# Single replacements in a nanobody against a DUF6894 protein

The target was a DUF6894 domain-containing protein from Alphaproteobacteria.

Target sequence: MPRYFLDFSDAKGKIVDREGIDLADRSAARAEVNTTLSELARDLPPDEDRMMLVARVRDEAGGVLMIATLSLVVEWTT

Starting nanobody binder, numbered sequentially along the chain: EVQLVESGGGLVQPGGSLRLSCAASGFSIPIRQMSWVRQAPGKGLEWIGRINLFGKTKYNPSLQSLVTISRDNSKNTLYLQMNSLRAEDTATYYCARRGGRSTELAYWGQGTTVTVSS

Predicted complex (target, then binder):
Amino acid sequence: MPRYFLDFSDAKGKIVDREGIDLADRSAARAEVNTTLSELARDLPPDEDRMMLVARVRDEAGGVLMIATLSLVVEWTT
Amino acid sequence: EVQLVESGGGLVQPGGSLRLSCAASGFSIPIRQMSWVRQAPGKGLEWIGRINLFGKTKYNPSLQSLVTISRDNSKNTLYLQMNSLRAEDTATYYCARRGGRSTELAYWGQGTTVTVSS
Repeated sequence: MPRYFLDFSDAKGKIVDREGIDLADRSAARAEVNTTLSELARDLPPDEDRMMLVARVRDEAGGVLMIATLSLVVEWTT
Repeated sequence: EVQLVESGGGLVQPGGSLRLSCAASGFSIPIRQMSWVRQAPGKGLEWIGRINLFGKTKYNPSLQSLVTISRDNSKNTLYLQMNSLRAEDTATYYCARRGGRSTELAYWGQGTTVTVSS
């Protein structure tokens, strides 16, 4: 089973995955990232006007396979 | 291989305190949302709370004043501190993690049993 390294960051900090996790394929890694970003977004303050969450998936060779960004920008028009 | 091993359970008197541990292997606790869940004998699962990747906690409102979730990233270990324990807190306590495609908890430890009795 391939090993993937999932790094996550927000405006305040970064978490680097040094141990990694065994996942069936890159589709499974994408699913792990997508679900994790959704979980993190639910924890943000409800009145946050700007947020950006970034995930990077690395393989065992150290190559970045995927970058996923989830962002919100609120602009008041009145 | 993902493994979760709870420990620290035992017999405690009413009003007492106890800290449970959950040792993880096969993944790093800081990069995952982790949860504590309990099951009293003959009852369903009760969610206690969780800690997210950046250390932010959320608790079951009925338990919020009695529990604290923490972690030690250098030991890859999750903790549950419980205070002011009562007989109704007698249960098997599990740490758990969700699966990749689901918000449902998929990886569980064997549990550690806490008995609150005088």

Nothing was measured in the laboratory; all structures and effects on binding were predicted by a model.

Design 1. With arginine 32 changed to isoleucine in CDR1, the binder was predicted to hold the target more firmly. Arg32 had formed a salt bridge with target Glu32, which isoleucine only grazed. Binder Ser28 gained a hydrogen bond to target Asp17, and binder Leu53 took over from Ile31 against target Ile15. The compact side chain may have let the loops settle better, outweighing the lost charge pair. This design became the parent sequence.

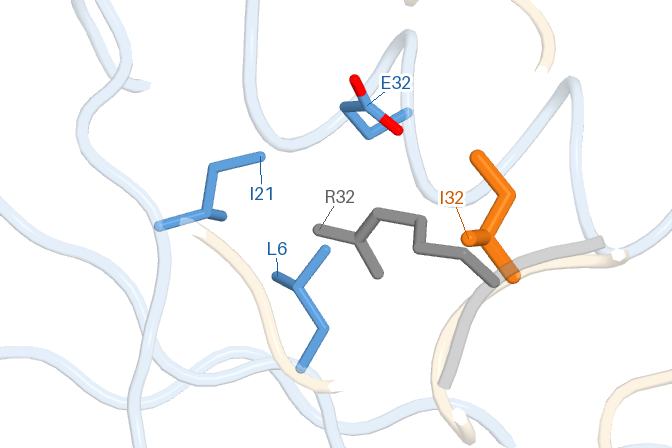
Arginine 32 (gray) to isoleucine (orange), with target Leu6, Ile21 and Glu32 (blue). These views use one predicted model apiece and draw its polar contacts as dashes; some don't hold up in repeat predictions, and the text doesn't count them.

Design 2. Computed binding after replacement of asparagine 52 with tyrosine in CDR2 was worse than that of the parent sequence. Tyrosine still hydrogen-bonded to target Asp43 but lay against it instead of target Leu40, and binder Arg50 lost its salt bridge to Asp43. The ring probably crowded this site.

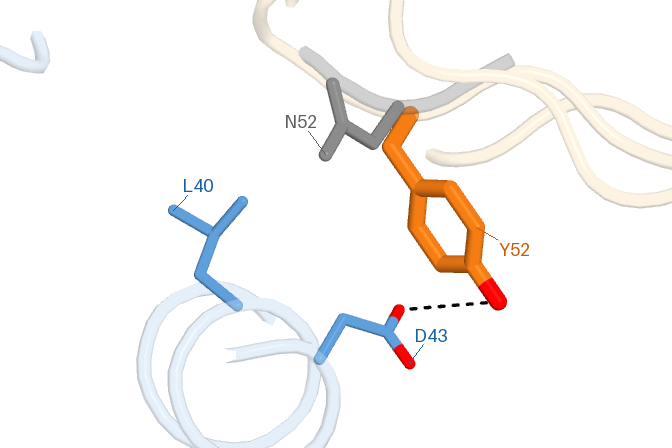
Asparagine 52 to tyrosine, with target Leu40 and Asp43.

Design 3. Arginine 50 to serine, in CDR2, was modelled as unfavorable for binding. The salt bridge to target Asp43 disappeared, and the short, uncharged serine made no lasting contact in its place.

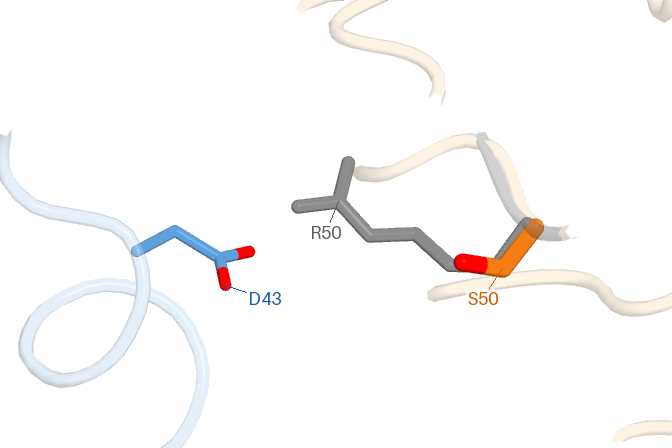
Arginine 50 to serine, with target Asp43.

Design 4. The predicted affinity of the arginine 50 to lysine variant appeared about the same as that of the parent sequence. Lysine preserved the salt bridge to target Asp43. Together with the serine result, this suggested that a positive charge on a long side chain was what mattered. Arg50 was retained.

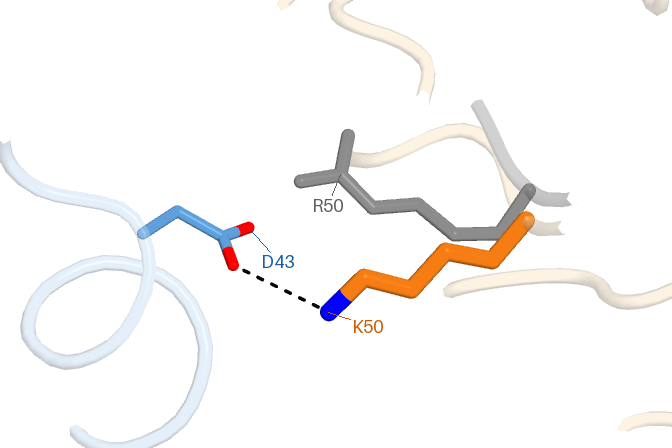
Arginine 50 to lysine, with target Asp43.

Design 5. The next replacement was phenylalanine 27 to isoleucine, in CDR1. It hurt predicted binding. Isoleucine still rested on target Ile21, but the backbone hydrogen bond to target Glu19 was lost. In CDR3, binder Arg98 also lost its salt bridge to target Glu32 and its contacts with Thr35 and Thr36, suggesting a shift that spread beyond one loop.

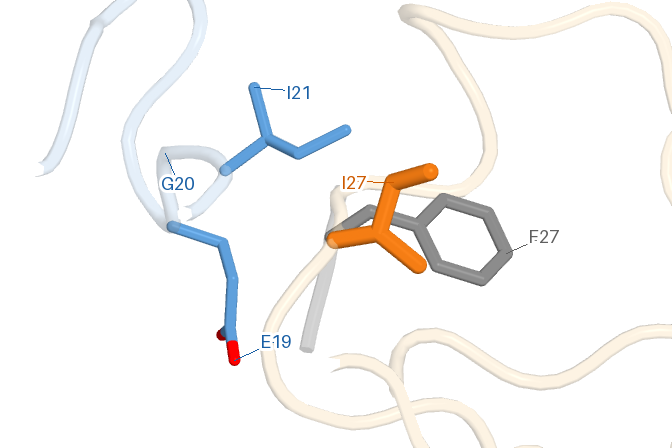
Phenylalanine 27 to isoleucine, with target Glu19, Gly20 and Ile21.

Design 6. With arginine 97 changed to asparagine in CDR3, the modelled binder held the target less firmly. Arg97 had paired with target Glu32, whereas the shorter, neutral asparagine found no stable partner. Binder Phe54 also drew away from target Phe8 and Ser9, so the cost probably involved both charge and packing.

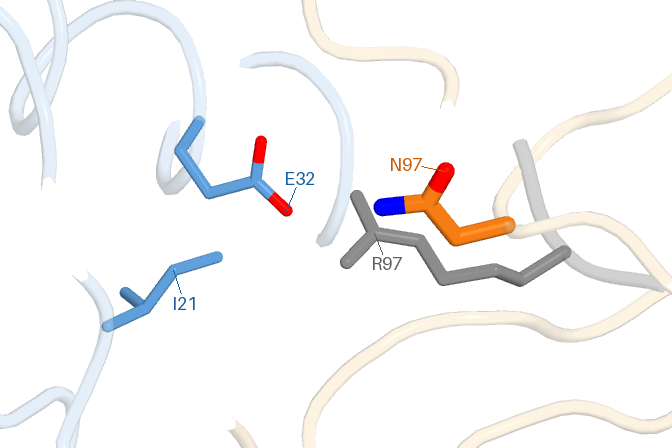
Arginine 97 to asparagine, with target Ile21 and Glu32.

Design 7. Predicted binding after replacement of arginine 98 with histidine in CDR3 was far worse than that of the parent sequence. Arginine had spanned the target helix, forming salt bridges with Glu32 and Glu39, lying against Thr35 and hydrogen-bonding to Thr36. The variant could not be placed reliably on the target. Histidine, shorter and mostly uncharged, presumably could not sustain that network.

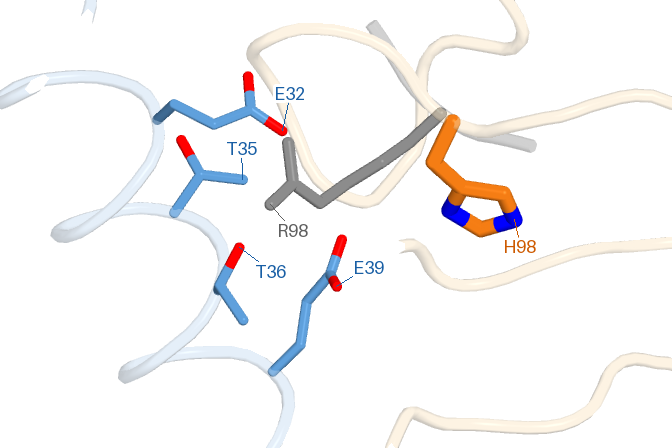
Arginine 98 to histidine, with target Glu32, Thr35, Thr36 and Glu39.

Design 8. Arginine 101 to glycine, in CDR3, was computed to be favorable for binding. Arginine had leaned on target Ala31, while glycine hydrogen-bonded through its backbone to target Glu32. Binder Ile32 gained packing against target Ile21, although hydrogen bonds to target Asp17 and Thr35 were lost. Removing the side chain may have let the loop approach the helix more closely. Gly101 joined Ile32 in the parent sequence.

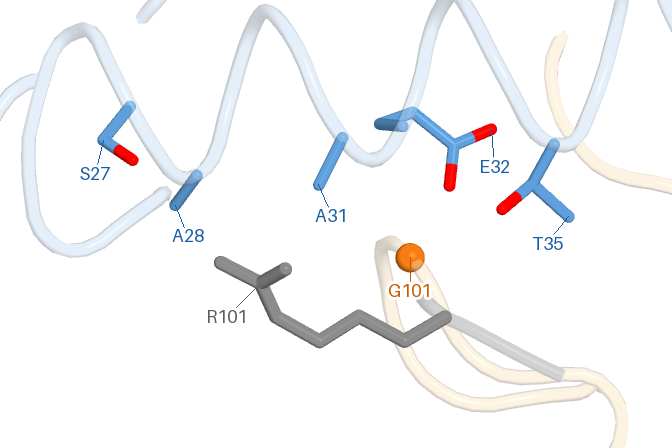
Arginine 101 to glycine, with target Ala31, Glu32 and Thr35.

Design 9. The lysine 58 to glutamine variant, altered in CDR2, had a lower predicted affinity than the parent sequence. Lysine had made no persistent contact, and glutamine only brushed target Asp43. Binder Arg50, however, now lay near the similarly charged target Arg42. That repulsion, or reduced attraction to an acidic surface, may have contributed, but direct contacts at position 58 did not explain the result.

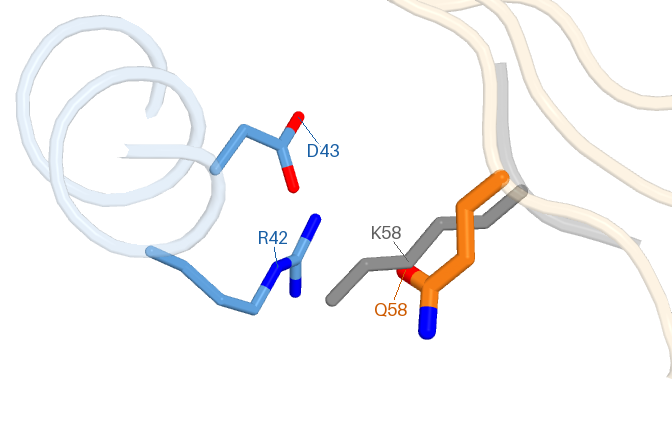
Lysine 58 to glutamine, with target Arg42 and Asp43.

Design 10. Arginine 98 to phenylalanine came next. It severely impaired predicted binding, and no trustworthy arrangement of the complex emerged. The aromatic ring offered bulk but could supply neither the salt bridges to target Glu32 and Glu39 nor the hydrogen bond to Thr36, which likely accounted for the loss.

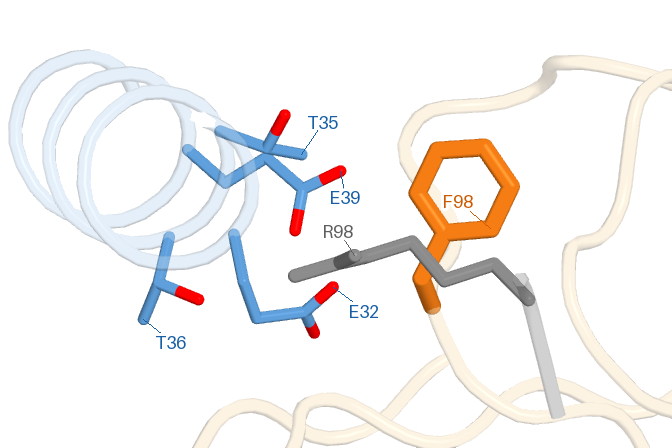
Arginine 98 to phenylalanine, with target Glu32, Thr35, Thr36 and Glu39.

Design 11. With isoleucine 31 changed to methionine in CDR1, the binder was expected to hold the target less firmly. Methionine kept the contact with target Asp17 but exchanged Leu6 for Phe8 and Ile15. The backbones of binder Gly26 and Phe27 lost their hydrogen bonds to target Glu19, although binder Ser28 gained one. The longer, flexible side chain seemed to displace the loop.

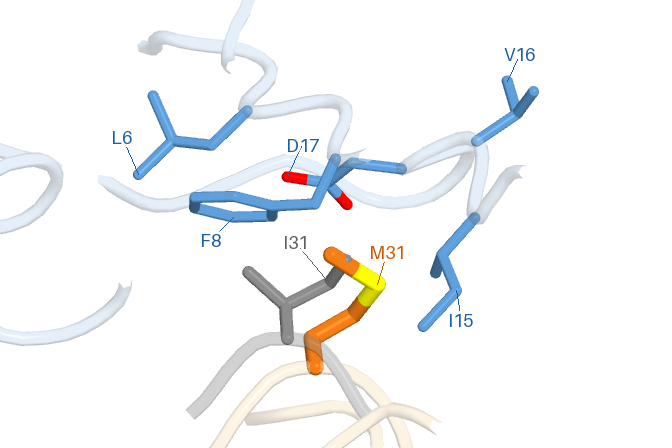
Isoleucine 31 to methionine, with target Leu6, Phe8, Ile15 and Asp17.

Design 12. Modelled binding after replacement of leucine 53 with phenylalanine in CDR2 was much worse than that of the parent sequence. The ring kept leucine's contacts with target Phe8 and Ile15 and added Leu40, but binder Phe54 parted from target Ile15, and binder Ile32 from target Ile21. Crowding of this hydrophobic patch was plausible, though the contacts did not fully explain so large a drop.

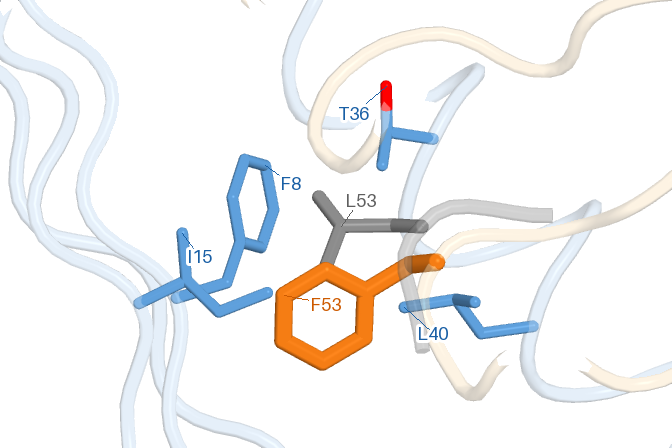
Binder leucine 53 to phenylalanine, with target Phe8, Ile15, Thr36 and Leu40.

Design 13. Arginine 98 to histidine, now in the parent sequence carrying Gly101, was again predicted to be highly unfavorable for binding. No dependable binding geometry was found. Gly101 apparently had not eased the reliance on arginine's salt bridges to target Glu32 and Glu39.

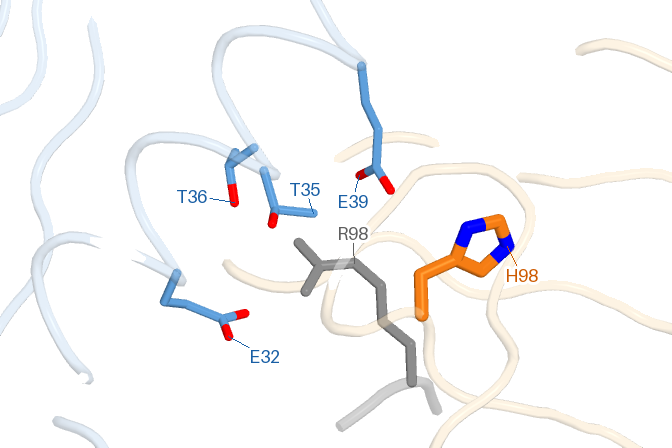
Arginine 98 to histidine, with target Glu32, Thr35, Thr36 and Glu39.

Design 14. The computed affinity of the glycine 100 to proline variant, altered in CDR3, was higher than that of the parent sequence. Glycine had only skimmed target Leu23 and Glu32, whereas the proline ring settled against Leu23, with no contact changes elsewhere. Added nonpolar contact and a stiffer loop may both have helped. Pro100 was carried into the parent sequence.

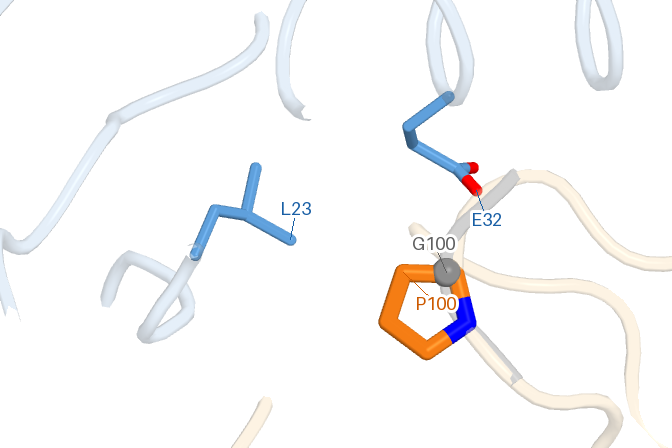
Glycine 100 to proline, with target Leu23 and Glu32.

Design 15. The following replacement was phenylalanine 27 to lysine. It weakened predicted binding. Lysine made only marginal contact with target Arg3 and Glu19, and the backbone hydrogen bonds from binder residues 26 and 27 to Glu19 disappeared, as did CDR1 packing against target Ile15 and Ile21. As with isoleucine, the result suggested that the aromatic ring helped position the loop.

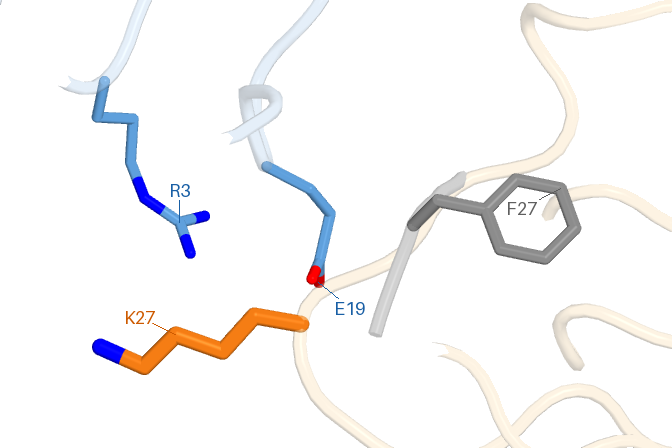
Phenylalanine 27 to lysine, with the old binder overlaid on the new pose, and target Arg3 and Glu19.

Design 16. With glutamine 33 changed to serine in CDR1, the binder was predicted to grip the target less firmly. Glutamine had rested against target Glu39, and serine hydrogen-bonded to it instead. Glu39 gained a salt bridge with binder Arg50 but lost the one with Arg98. The new polar contacts apparently did not repay the disruption around Arg98.

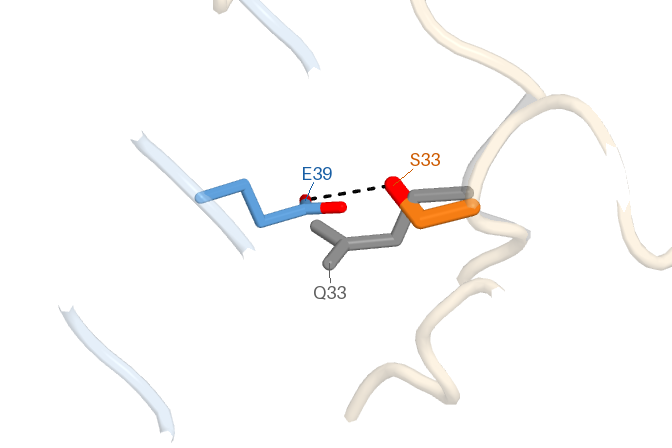
Glutamine 33 to serine, with target Glu39.

Design 17. Computed binding after reverting glycine 101 to arginine was far worse than that of the parent sequence. Arginine returned to target Ala31, the backbone hydrogen bond from position 101 to target Glu32 was lost, and binder Ile32 separated from target Ile21 and Glu32. This fitted the idea that a large side chain here prevented close approach.

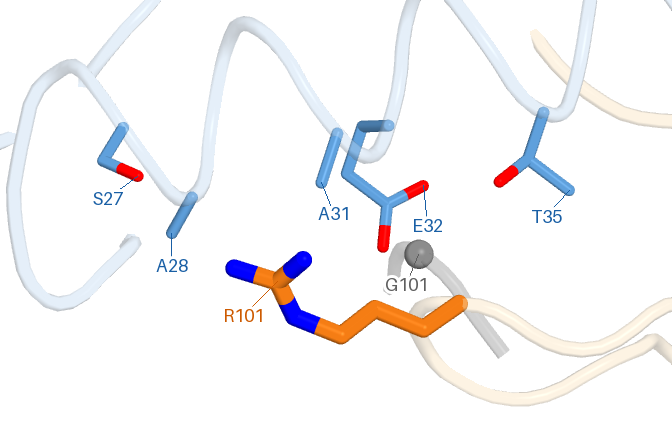
Glycine 101 to arginine, with target Ala31, Glu32 and Thr35.

Design 18. Glycine 101 to lysine was modelled as strongly unfavorable for binding. Like arginine, lysine traded the hydrogen bond to target Glu32 for contact with Ala31. Binder Ile32 left target Ile21, and the CDR1 backbone lost its hydrogen bonds to target Glu19. Bulk seemed to outweigh any benefit of positive charge near the acidic helix.

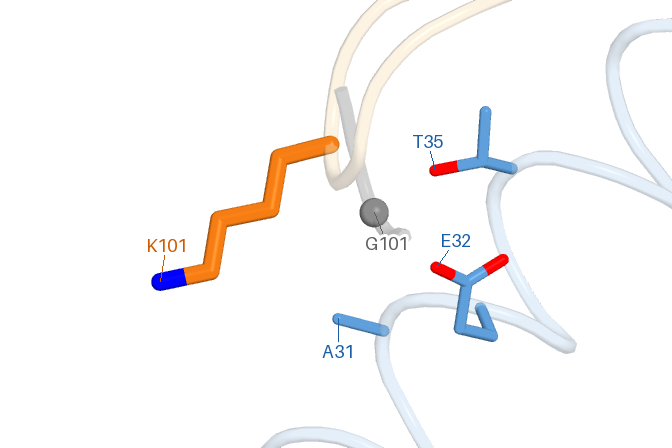
Glycine 101 to lysine, with target Ala31, Glu32 and Thr35.

Design 14, which combined Ile32, Pro100 and Gly101, ranked best overall. It was predicted to bind far better than the starting nanobody, and its interface was modelled with confidence.

Final sequence: EVQLVESGGGLVQPGGSLRLSCAASGFSIPIIQMSWVRQAPGKGLEWIGRINLFGKTKYNPSLQSLVTISRDNSKNTLYLQMNSLRAEDTATYYCARRGPGSTELAYWGQGTTVTVSS

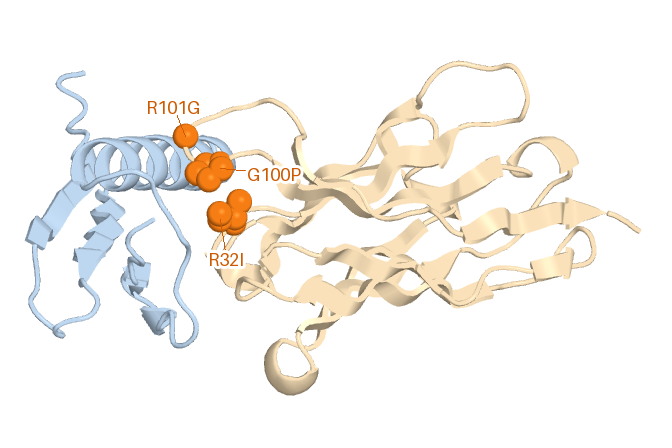
The final complex, with the target in pale blue, the binder in pale orange and side chains that differ from the start as orange spheres.

Against the target's acidic helix, the predictions favored long, positively charged binder side chains: above all Arg98, bridging Glu32 and Glu39, and arginine or lysine at position 50, facing Asp43. They also favored keeping binder Gln33, Asn52, Lys58 and Arg97. The target's hydrophobic patch of Leu6, Phe8, Ile15 and Leu40 was served by binder Ile31, Leu53 and Phe54, although Phe54 was never varied. Binder Phe27 appeared to hold the CDR1 backbone against target Glu19.

Elsewhere, the predictions favored compact residues: binder Ile32 against target Ile21, Pro100 against target Leu23, and Gly101 with its backbone bonded to target Glu32. They argued against removing the binder's charge at positions 50, 58, 97 or 98, placing aromatic rings at 52 or 53, lengthening residue 31, shortening residue 33, and putting long basic side chains at 27, 32 or 101.